# Reading a minibinder's interface with UspA, change by change

A proline sat in the middle of this binding site, just ahead of a beta strand whose backbone was open to a partner. It belonged to our target, the universal stress protein UspA from Natrialbaceae, and facing it was a minibinder of 68 residues.

The target sequence: MTDRVLVPYDGSEPATAALEYALDAHPDADITALYVIPIPELDLQRIDGPDLTPPVSEQAREYAAGVLEEATERATAADRTIDTATATGRPERRIVERAGEGYEYIVIGAHGRPLASRVLLGSVAERVVRQAPIPVTVVR

The starting binder: PDHYQRDGYAFIPLPRPGKPPITPVFRPGQDPERMLRFLEINLEDEPAEIAEAHRRALRRFIEAAAAQ

Structure prediction before any mutation:
């Protein structure tokens, strides 16, 4: 059985550490790097309606593609192929929703103090830990 | 072991020499077999007595969660 591992990836140092950990610790897994395009302030959005996704600007899509291209390049440097995906919305909600689509584990980066033994979770990572249906490894 | 609980979740900090440290996090209601398998992946390079301490701690966490 091949594990499927979800890695929220935004190109930040913590997200990069999470991706590199996932590649190293799960050599036979199907890894997905997920970038969540943030929604601007809510003015006209109907999140629970049949109009499922707000429009995304060309600039936002190009930025997302560049972020995920970096994830792909890092995987290729490790002789791996990964999947990439985008979503739009609140990061923690999209990550938890995606995790429920047959993933075994989440690997997520978090800001951490270098000398502390306990992890200082950012708001996204803390919400993912609280809501995810599958185990989460926090990397810093 | 450096295992600790916060808000009912189990946190297992694992230092990694020369690499960013990781913390597997488990919460009640997750599949126990998946939790144990995931922990084993993260214990591969740990000394045997440390690895066993973490296994014991996670099994206790699973048992306590199942009793709720």
């Amino acid at each position: 059985m091949t594990d499927r591992v979800l890695v929220p990836y935004d190109g930040s140092e913590p997200a990069t550490a999470a991706l590199e950990y996932a590649l190293d610790a799960h050599p036979d897994a199907d890894i997905t790097a997920l970038y969540v395009i943030p929604i601007p302030e809510l003015d006209l959005q109907r999140i629970d309606g049949p109009d499922l996704t707000p429009p995304v600007s060309e600039q936002a899509r190009e930025y997302a593609a560049g972020v995920l291209e970096e994830a792909t390049e890092r995987a290729t440097a490790a002789d791996r192929t990964i999947d990439t995906a985008t979503a739009t919305g609140r990061p923690e909600r999209r990550i938890v929703e995606r995790a429920g689509e047959g993933y075994e584990y989440i690997v997520i980066g978090a800001h951490g103090r270098p000398l502390a033994s306990r992890v200082l979770l950012g708001s996204v990572a803390e919400r993912v830990v609280r809501q995810a249906p599958i185990p989460v490894t926090v990397v810093r | 072991p450096d295992h600790y609980q916060r808000d009912g979740y189990a946190f297992i900090p694992l230092p990694r020499p020369g690499k960013p440290p990781i913390t597997p996090v488990f919460r009640p209601g997750q599949d126990p077999e998946r939790m144990l398998r995931f922990l084993e992946i993260n214990l591969e390079d740990e000394p045997a007595e440390i690895a066993e301490a973490h296994r014991r701690a996670l099994r206790r966490f699973i048992e306590a969660a199942a009793a709720q």

Every structure and every effect on binding here came from a model's predictions, and nothing was measured.

That proline was the target's P135, and the binder surrounded it with F26, Q30, R34 and F38. Next door, the binder's third strand paired with the target's strand through backbone hydrogen bonds to V136 and V138. The binder's first helix lay across a mixed patch of target residues, including the aromatic Y21 and Y105 and the acidic D3 and E104. Each variant was made from, and compared with, the best design so far, which I'll call the parent.

## 1. R34W

Let's begin in the binder's first helix, where R34 became tryptophan. The arginine had rested against the target's E104, Y105 and P135, forming a salt bridge with E104. The change was predicted to destabilize the complex. The model could not place this variant reliably, so I can only infer that a rigid double ring was a poor substitute for a flexible, charged chain.

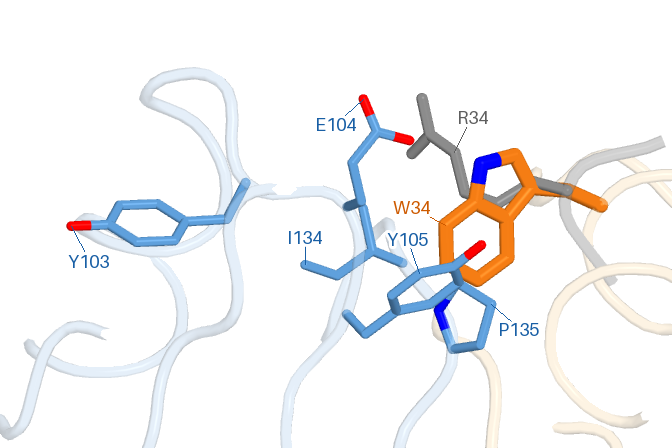
R34W is laid onto the parent's pose, with the old side chain gray, the new one orange, and target residues including E104, Y105 and P135 blue. Dashes in these pictures mark polar contacts in a single prediction; the text follows the consensus of the predictions, so the two can differ.

## 2. I22M

On the binder's third strand, methionine replaced I22, which had nestled among the target's Y21, T137 and V139. By the model, this variant was less likely to bind. No dependable bound arrangement emerged. Both residues are hydrophobic, so shape may have mattered: isoleucine branches near the backbone and suits a strand, while methionine is longer and floppier.

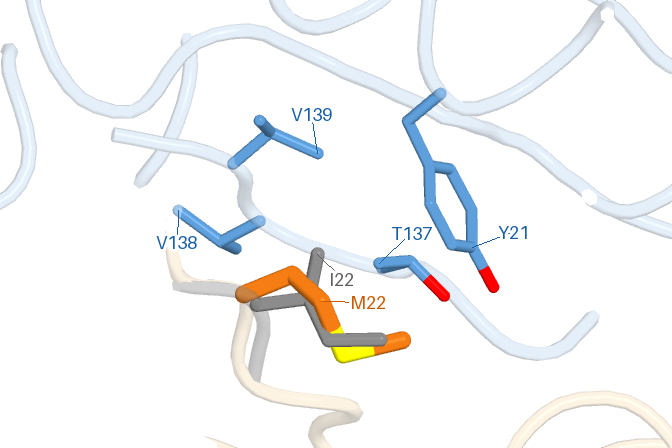
I22M is shown with the target's Y21, T137, V138 and V139.

## 3. R34I

Here isoleucine took the place of the binder's R34, the neighbor of the target's E104, Y105 and P135. The prediction was a less stable complex. The binder's position was uncertain, but a short, uncharged side chain would presumably struggle to span the same surface.

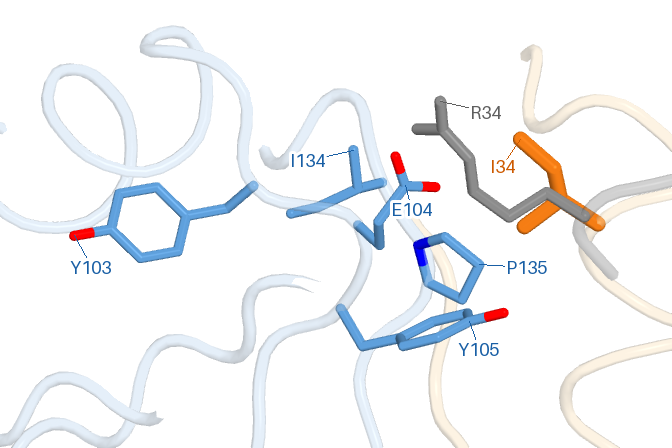
R34I is overlaid on the parent's pose beside the target's E104, Y105 and P135.

## 4. R34F

Phenylalanine offered a single aromatic ring where the binder's R34 had met the target's E104, Y105 and P135. Binding became less likely, by the model, and again there was no trustworthy placement. Rings often sit well against proline and tyrosine, but that possibility apparently did not make up for the arginine.

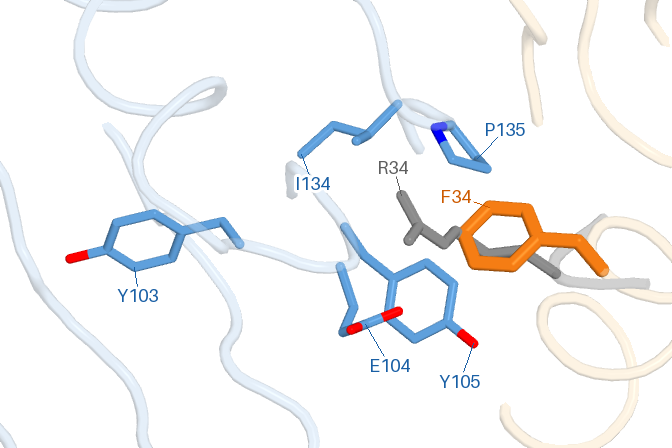
R34F is superimposed on the parent's pose near the target's E104, Y105 and P135.

## 5. P21A

In the loop leading into the binder's third strand, P21 became alanine. The proline had leaned on the target's R140 and shared a backbone hydrogen bond with it. This change was predicted to stabilize the complex, and the variant became the parent.

Alanine kept the hydrogen bond but gave up the packing. Elsewhere, binder Y4 left target R118, binder T23 left target V119, and binder R34 lost its salt bridge to target E104. Those losses do not explain a gain, though a more flexible backbone may have helped.

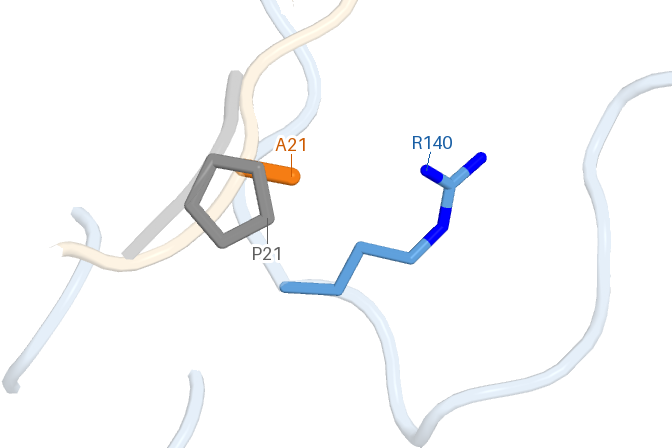
P21A is shown next to the target's R140.

## 6. I22V + I41R + N42Q

Three binder changes came together. In the strand, I22 had touched the target's Y21, T137 and V139. In the helix, I41 had lain against the target's A25 and H26, and N42 had hydrogen-bonded to its Y21 and T137. The combination was less likely to bind, by the model, so the parent stayed.

The smaller valine kept target Y21 and V139 but lost T137, and the glutamine bonded only to Y21. The new arginine turned to the target's Y105 and formed a salt bridge with its D3, while binder R34 regained its bridge to target E104. Perhaps the added charge pairs could not repay the lost fit, but no single change can be blamed.

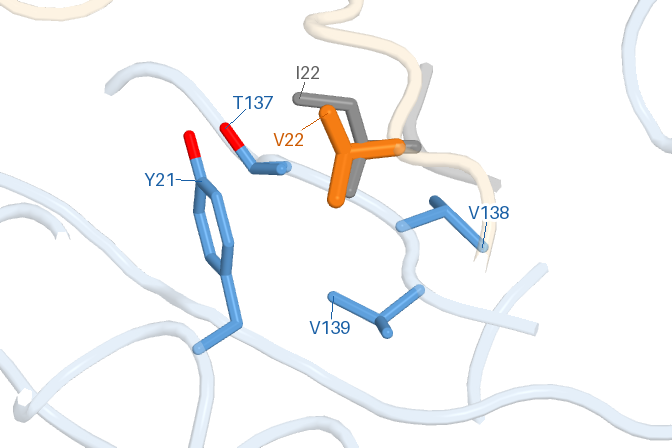
I22V is shown among the target's Y21, T137, V138 and V139.

## 7. R34I

Isoleucine returned to binder position 34, this time in a parent whose arginine contacted the target's E104, Y105 and P135 without a salt bridge. It was predicted to destabilize the complex severely. The model found no convincing way to seat the binder. This suggests that arginine supplied more than one charge pair, possibly through its reach or a broader attraction to the acidic patch.

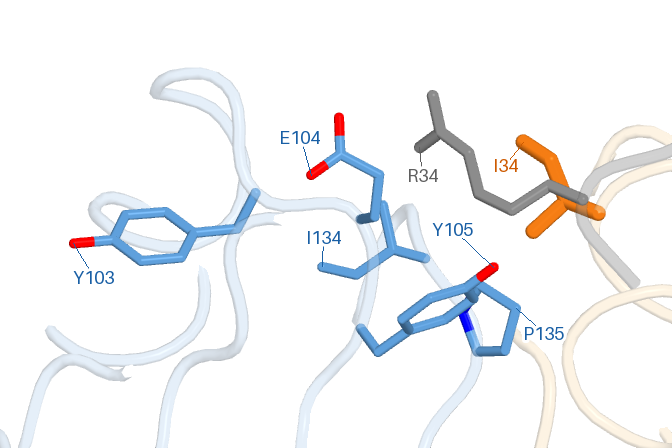
R34I is laid onto the parent's pose alongside the target's E104, Y105 and P135.

## 8. A10L

On the binder's second strand, A10, which had no consistent contact with the target, grew into leucine. The model made this variant more likely to bind, and it was carried forward. Leucine had no lasting target contact either, although binder R34 now reached target I134. Any benefit was probably indirect, perhaps through better packing within the binder.

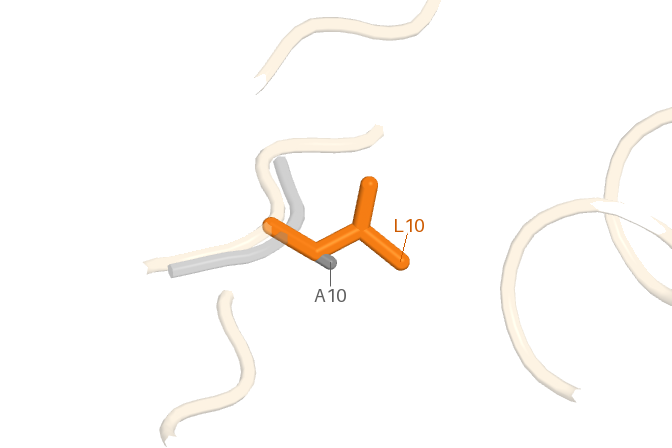
A10L is shown with no target residue near enough to draw.

## 9. P20Q

Glutamine replaced the binder's P20, a loop residue that only grazed the target's V139 and R140 in this parent. A more stable complex was predicted, giving us a new parent. The glutamine settled against the target's A17 and V139. Its methylene groups can cover small hydrophobic neighbors, so the extra reach may account for the gain.

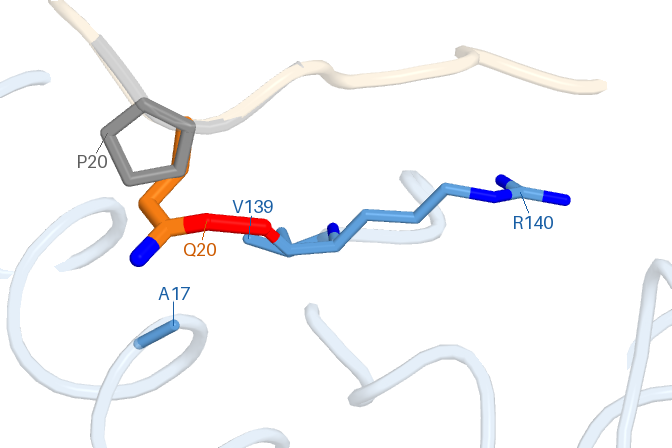
P20Q is shown with the target's A17, V139 and R140.

## 10. A21D + R34I + I41R

This variant rearranged the binder's charges. A21 had made a backbone hydrogen bond to the target's R140. R34 had contacted the target's Y105 and P135 and was again salt-bridged to its E104, while I41 had covered its A25 and H26. Together, the changes left the binder far less likely to bind, by the model, and were dropped.

Aspartate kept the backbone bond and added a salt bridge to target R140, and binder R16 gained one to target D24. But the new isoleucine held only target P135, and the new arginine made just a hydrogen bond to target H26. Given its showing alone, R34I is the natural suspect, although the other changes may have contributed.

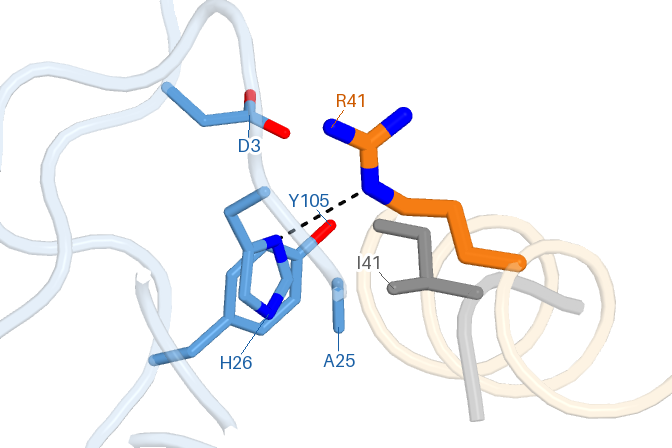
I41R is shown near the target's D3, A25, H26 and Y105.

## 11. H3F

Near the binder's amino terminus, loop residue H3 became phenylalanine. The histidine had no regular partner on the target. This change was predicted to destabilize the complex and was not kept. Phenylalanine found no partner either, so the contacts leave the result unexplained.

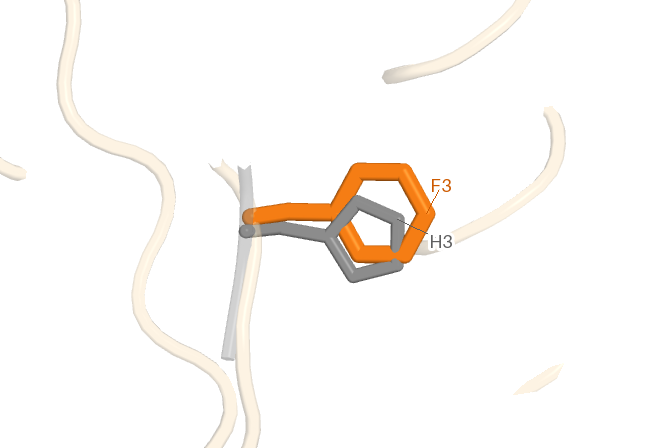
H3F is shown without target residues, none being close enough to draw.

## 12. Q20P + M35S

Proline came back in place of binder Q20, which had rested on the target's A17 and V139. At the same time, serine replaced the binder's helical M35, which had only brushed target P135. By the model, the pair made binding more likely, and both changes were kept.

Proline touched target A17 alone, and serine made no persistent contact. Binder R34 gained a hydrogen bond to the backbone of target E104, while binder Q30 lost one to target I134. Since glutamine had earlier beaten proline, it is tempting to credit the serine, but M35S was never tested alone.

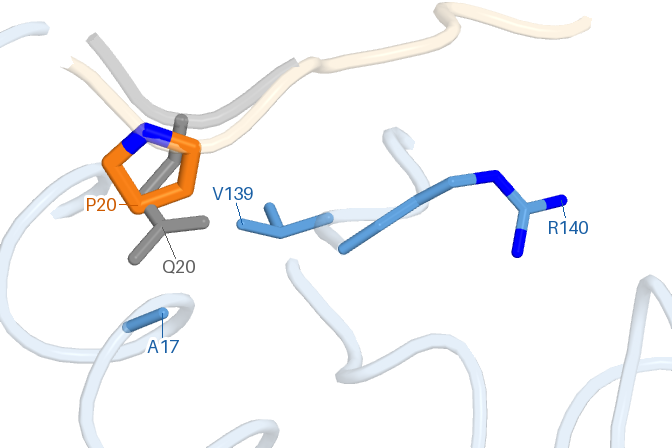
Q20P is shown beside the target's A17, V139 and R140.

## 13. P24A

Within the binder's third strand, P24 became alanine. The proline had made only glancing contact with the target's V136 and T137. The change was predicted to destabilize the complex greatly, and proline stayed.

Alanine still skimmed target V136, but contacts moved elsewhere. Binder D7 came away from target R130, and binder R34 lost its bond to target E104's backbone while gaining contact with Y105. Binder Q30 picked up target I134 and P135, and binder R6 drew away from the like-charged target R130. That mixed picture hardly explains so large a loss. My inference is that the proline's ring helped hold the strand in a useful shape.

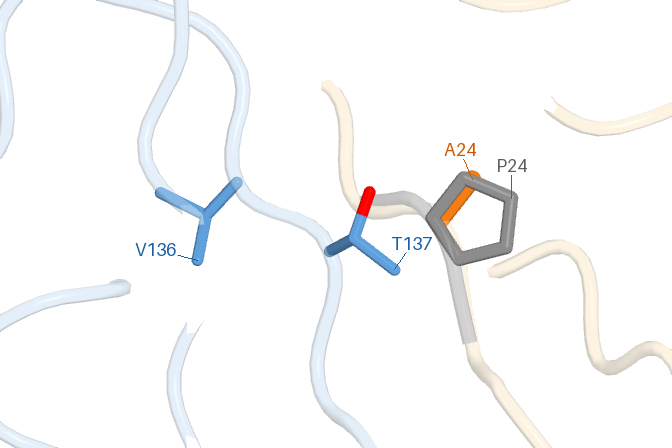
P24A is shown opposite the target's V136 and T137.

## 14. Y9A + A21P + F26M

On the binder's second strand, Y9 had lain against target R130 and hydrogen-bonded to its backbone. Binder A21 had its backbone bond to target R140, and F26, on the binder's third strand, no longer had a sustained target contact. Changing all three was predicted to stabilize the complex, and this variant took over as parent.

Alanine gave up the tyrosine's contacts, the restored proline added packing on target R140, and methionine reached target P135. Binder R27 now rested on target R130, and binder Q30 gained the target's P133 and a bond to its A132 backbone. Binder R6 and D7 moved off target R130, and binder R34 lost its bond to target E104's backbone. A closer fit along the target's loop may have helped, but the credit belongs to the set.

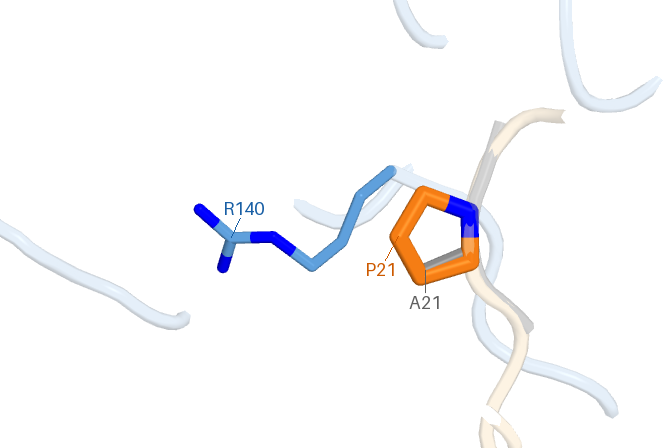
A21P is shown against the target's R140.

## 15. R37E

Here a charge in the binder's first helix was reversed. R37 had formed a salt bridge with the target's D3 and a hydrogen bond with its Y105. With glutamate, the binder was much less likely to bind, by the model, and the parent stood.

Both bonds vanished, leaving a faint touch on target Y105. The binder also shifted, and its R34 lost target P135. Most likely, the shorter, negative side chain was repelled by the target's D3 and E104.

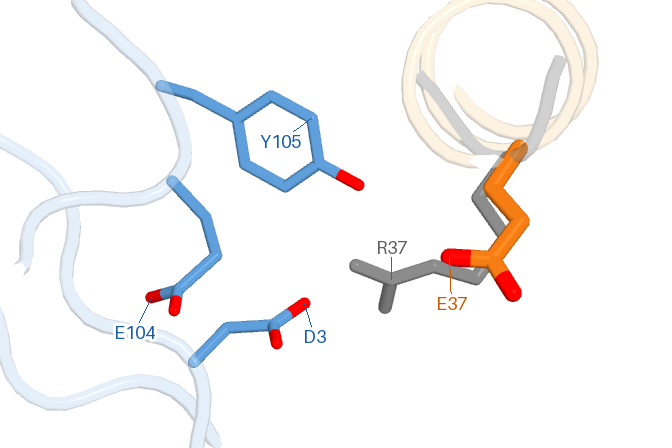
R37E is shown with the target's D3, E104 and Y105.

## 16. V25Y + Q30L + N42S

Binder strand residue V25 had touched target V129 and paired with the backbone of target V136. Binder loop residue Q30 had lain along the target's P133, I134 and P135, bonding to the backbone at A132 and I134. Binder N42, in the helix, had bonded to target Y21 and T137. The model predicted that these changes would sharply destabilize the complex, and none was retained.

Tyrosine kept valine's contacts and added packing on target V136 and V138. Leucine preserved glutamine's packing without its hydrogen bonds, and serine scarcely reached target Y21. Binder M26 lost target P135, though binder R27 gained a bond to target A132's backbone. The missing amide hydrogen bonds are a plausible cause, but crowding by the tyrosine cannot be excluded.

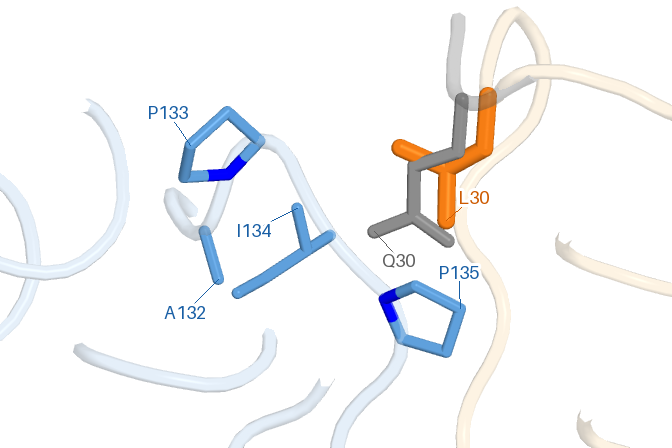
Q30L is shown along the target's A132, P133, I134 and P135.

## 17. F11Y

This change added a hydroxyl to F11, on the binder's second strand, where the ring had lightly touched target V129. The predicted stability of the complex was about the same, so the parent remained. Tyrosine made the same marginal contact, suggesting that its hydroxyl had little to gain or disturb.

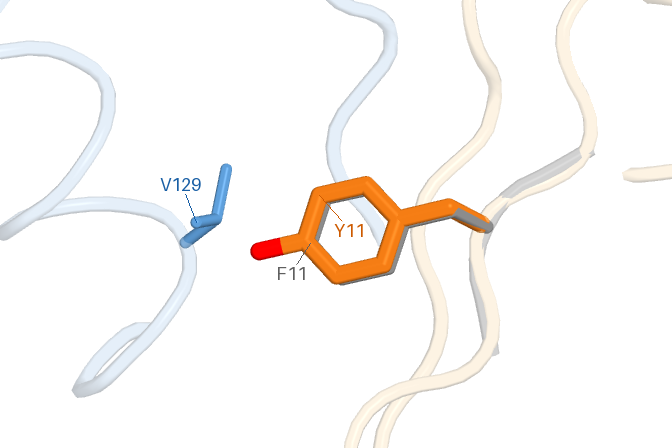
F11Y is shown near the target's V129.

## What this target wants from a binder

The best design overall was variant 14, which was far more likely to bind than the start, by the model. With both loop prolines restored, it differed from the start by Y9A + A10L + F26M + M35S.

Its sequence: PDHYQRDGALFIPLPRPGKPPITPVMRPGQDPERSLRFLEINLEDEPAEIAEAHRRALRRFIEAAAAQ

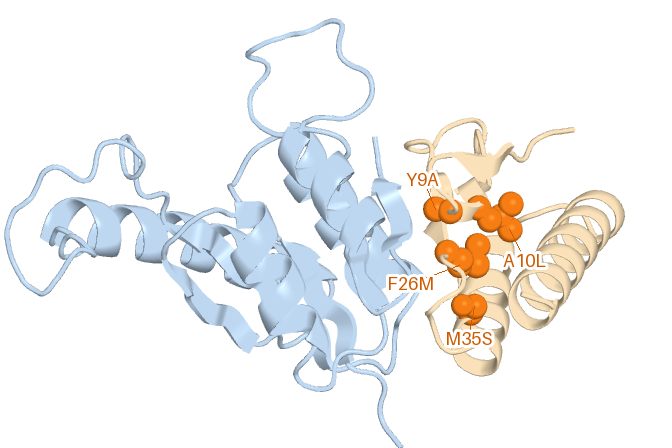
The whole final complex is shown with the target pale blue, the binder pale orange, and side chains that differ from the start as orange spheres.

So what did the predictions favor? At the base was a paired strand, with binder positions 21, 23 and 25 bonding to the backbone of target R140, V138 and V136. Branched hydrophobic side chains accompanied it: binder I22 against target Y21, T137 and V139, and binder V25 against target V129. Proline was strongly preferred to alanine at binder position 24, despite its slight contact.

Along the helix, the predictions favored long, positive side chains at binder positions 34 and 37, facing the target's D3, E104 and Y105. The best design also placed hydrophobic M26 and F38 around target P135, and I41 over target A25 and H26. Its amides supplied hydrogen bonds, from Q30 to the target's loop backbone and from N42 to target Y21 and T137, although those two were only changed in combinations.

The predictions argued against hydrophobic replacements for binder R34, a negative charge at 37, and methionine at 22. They also warned against judging by contacts alone: variants with extra salt bridges could still fall behind, while leucine at binder position 10 improved predicted binding with no lasting target contact of its own.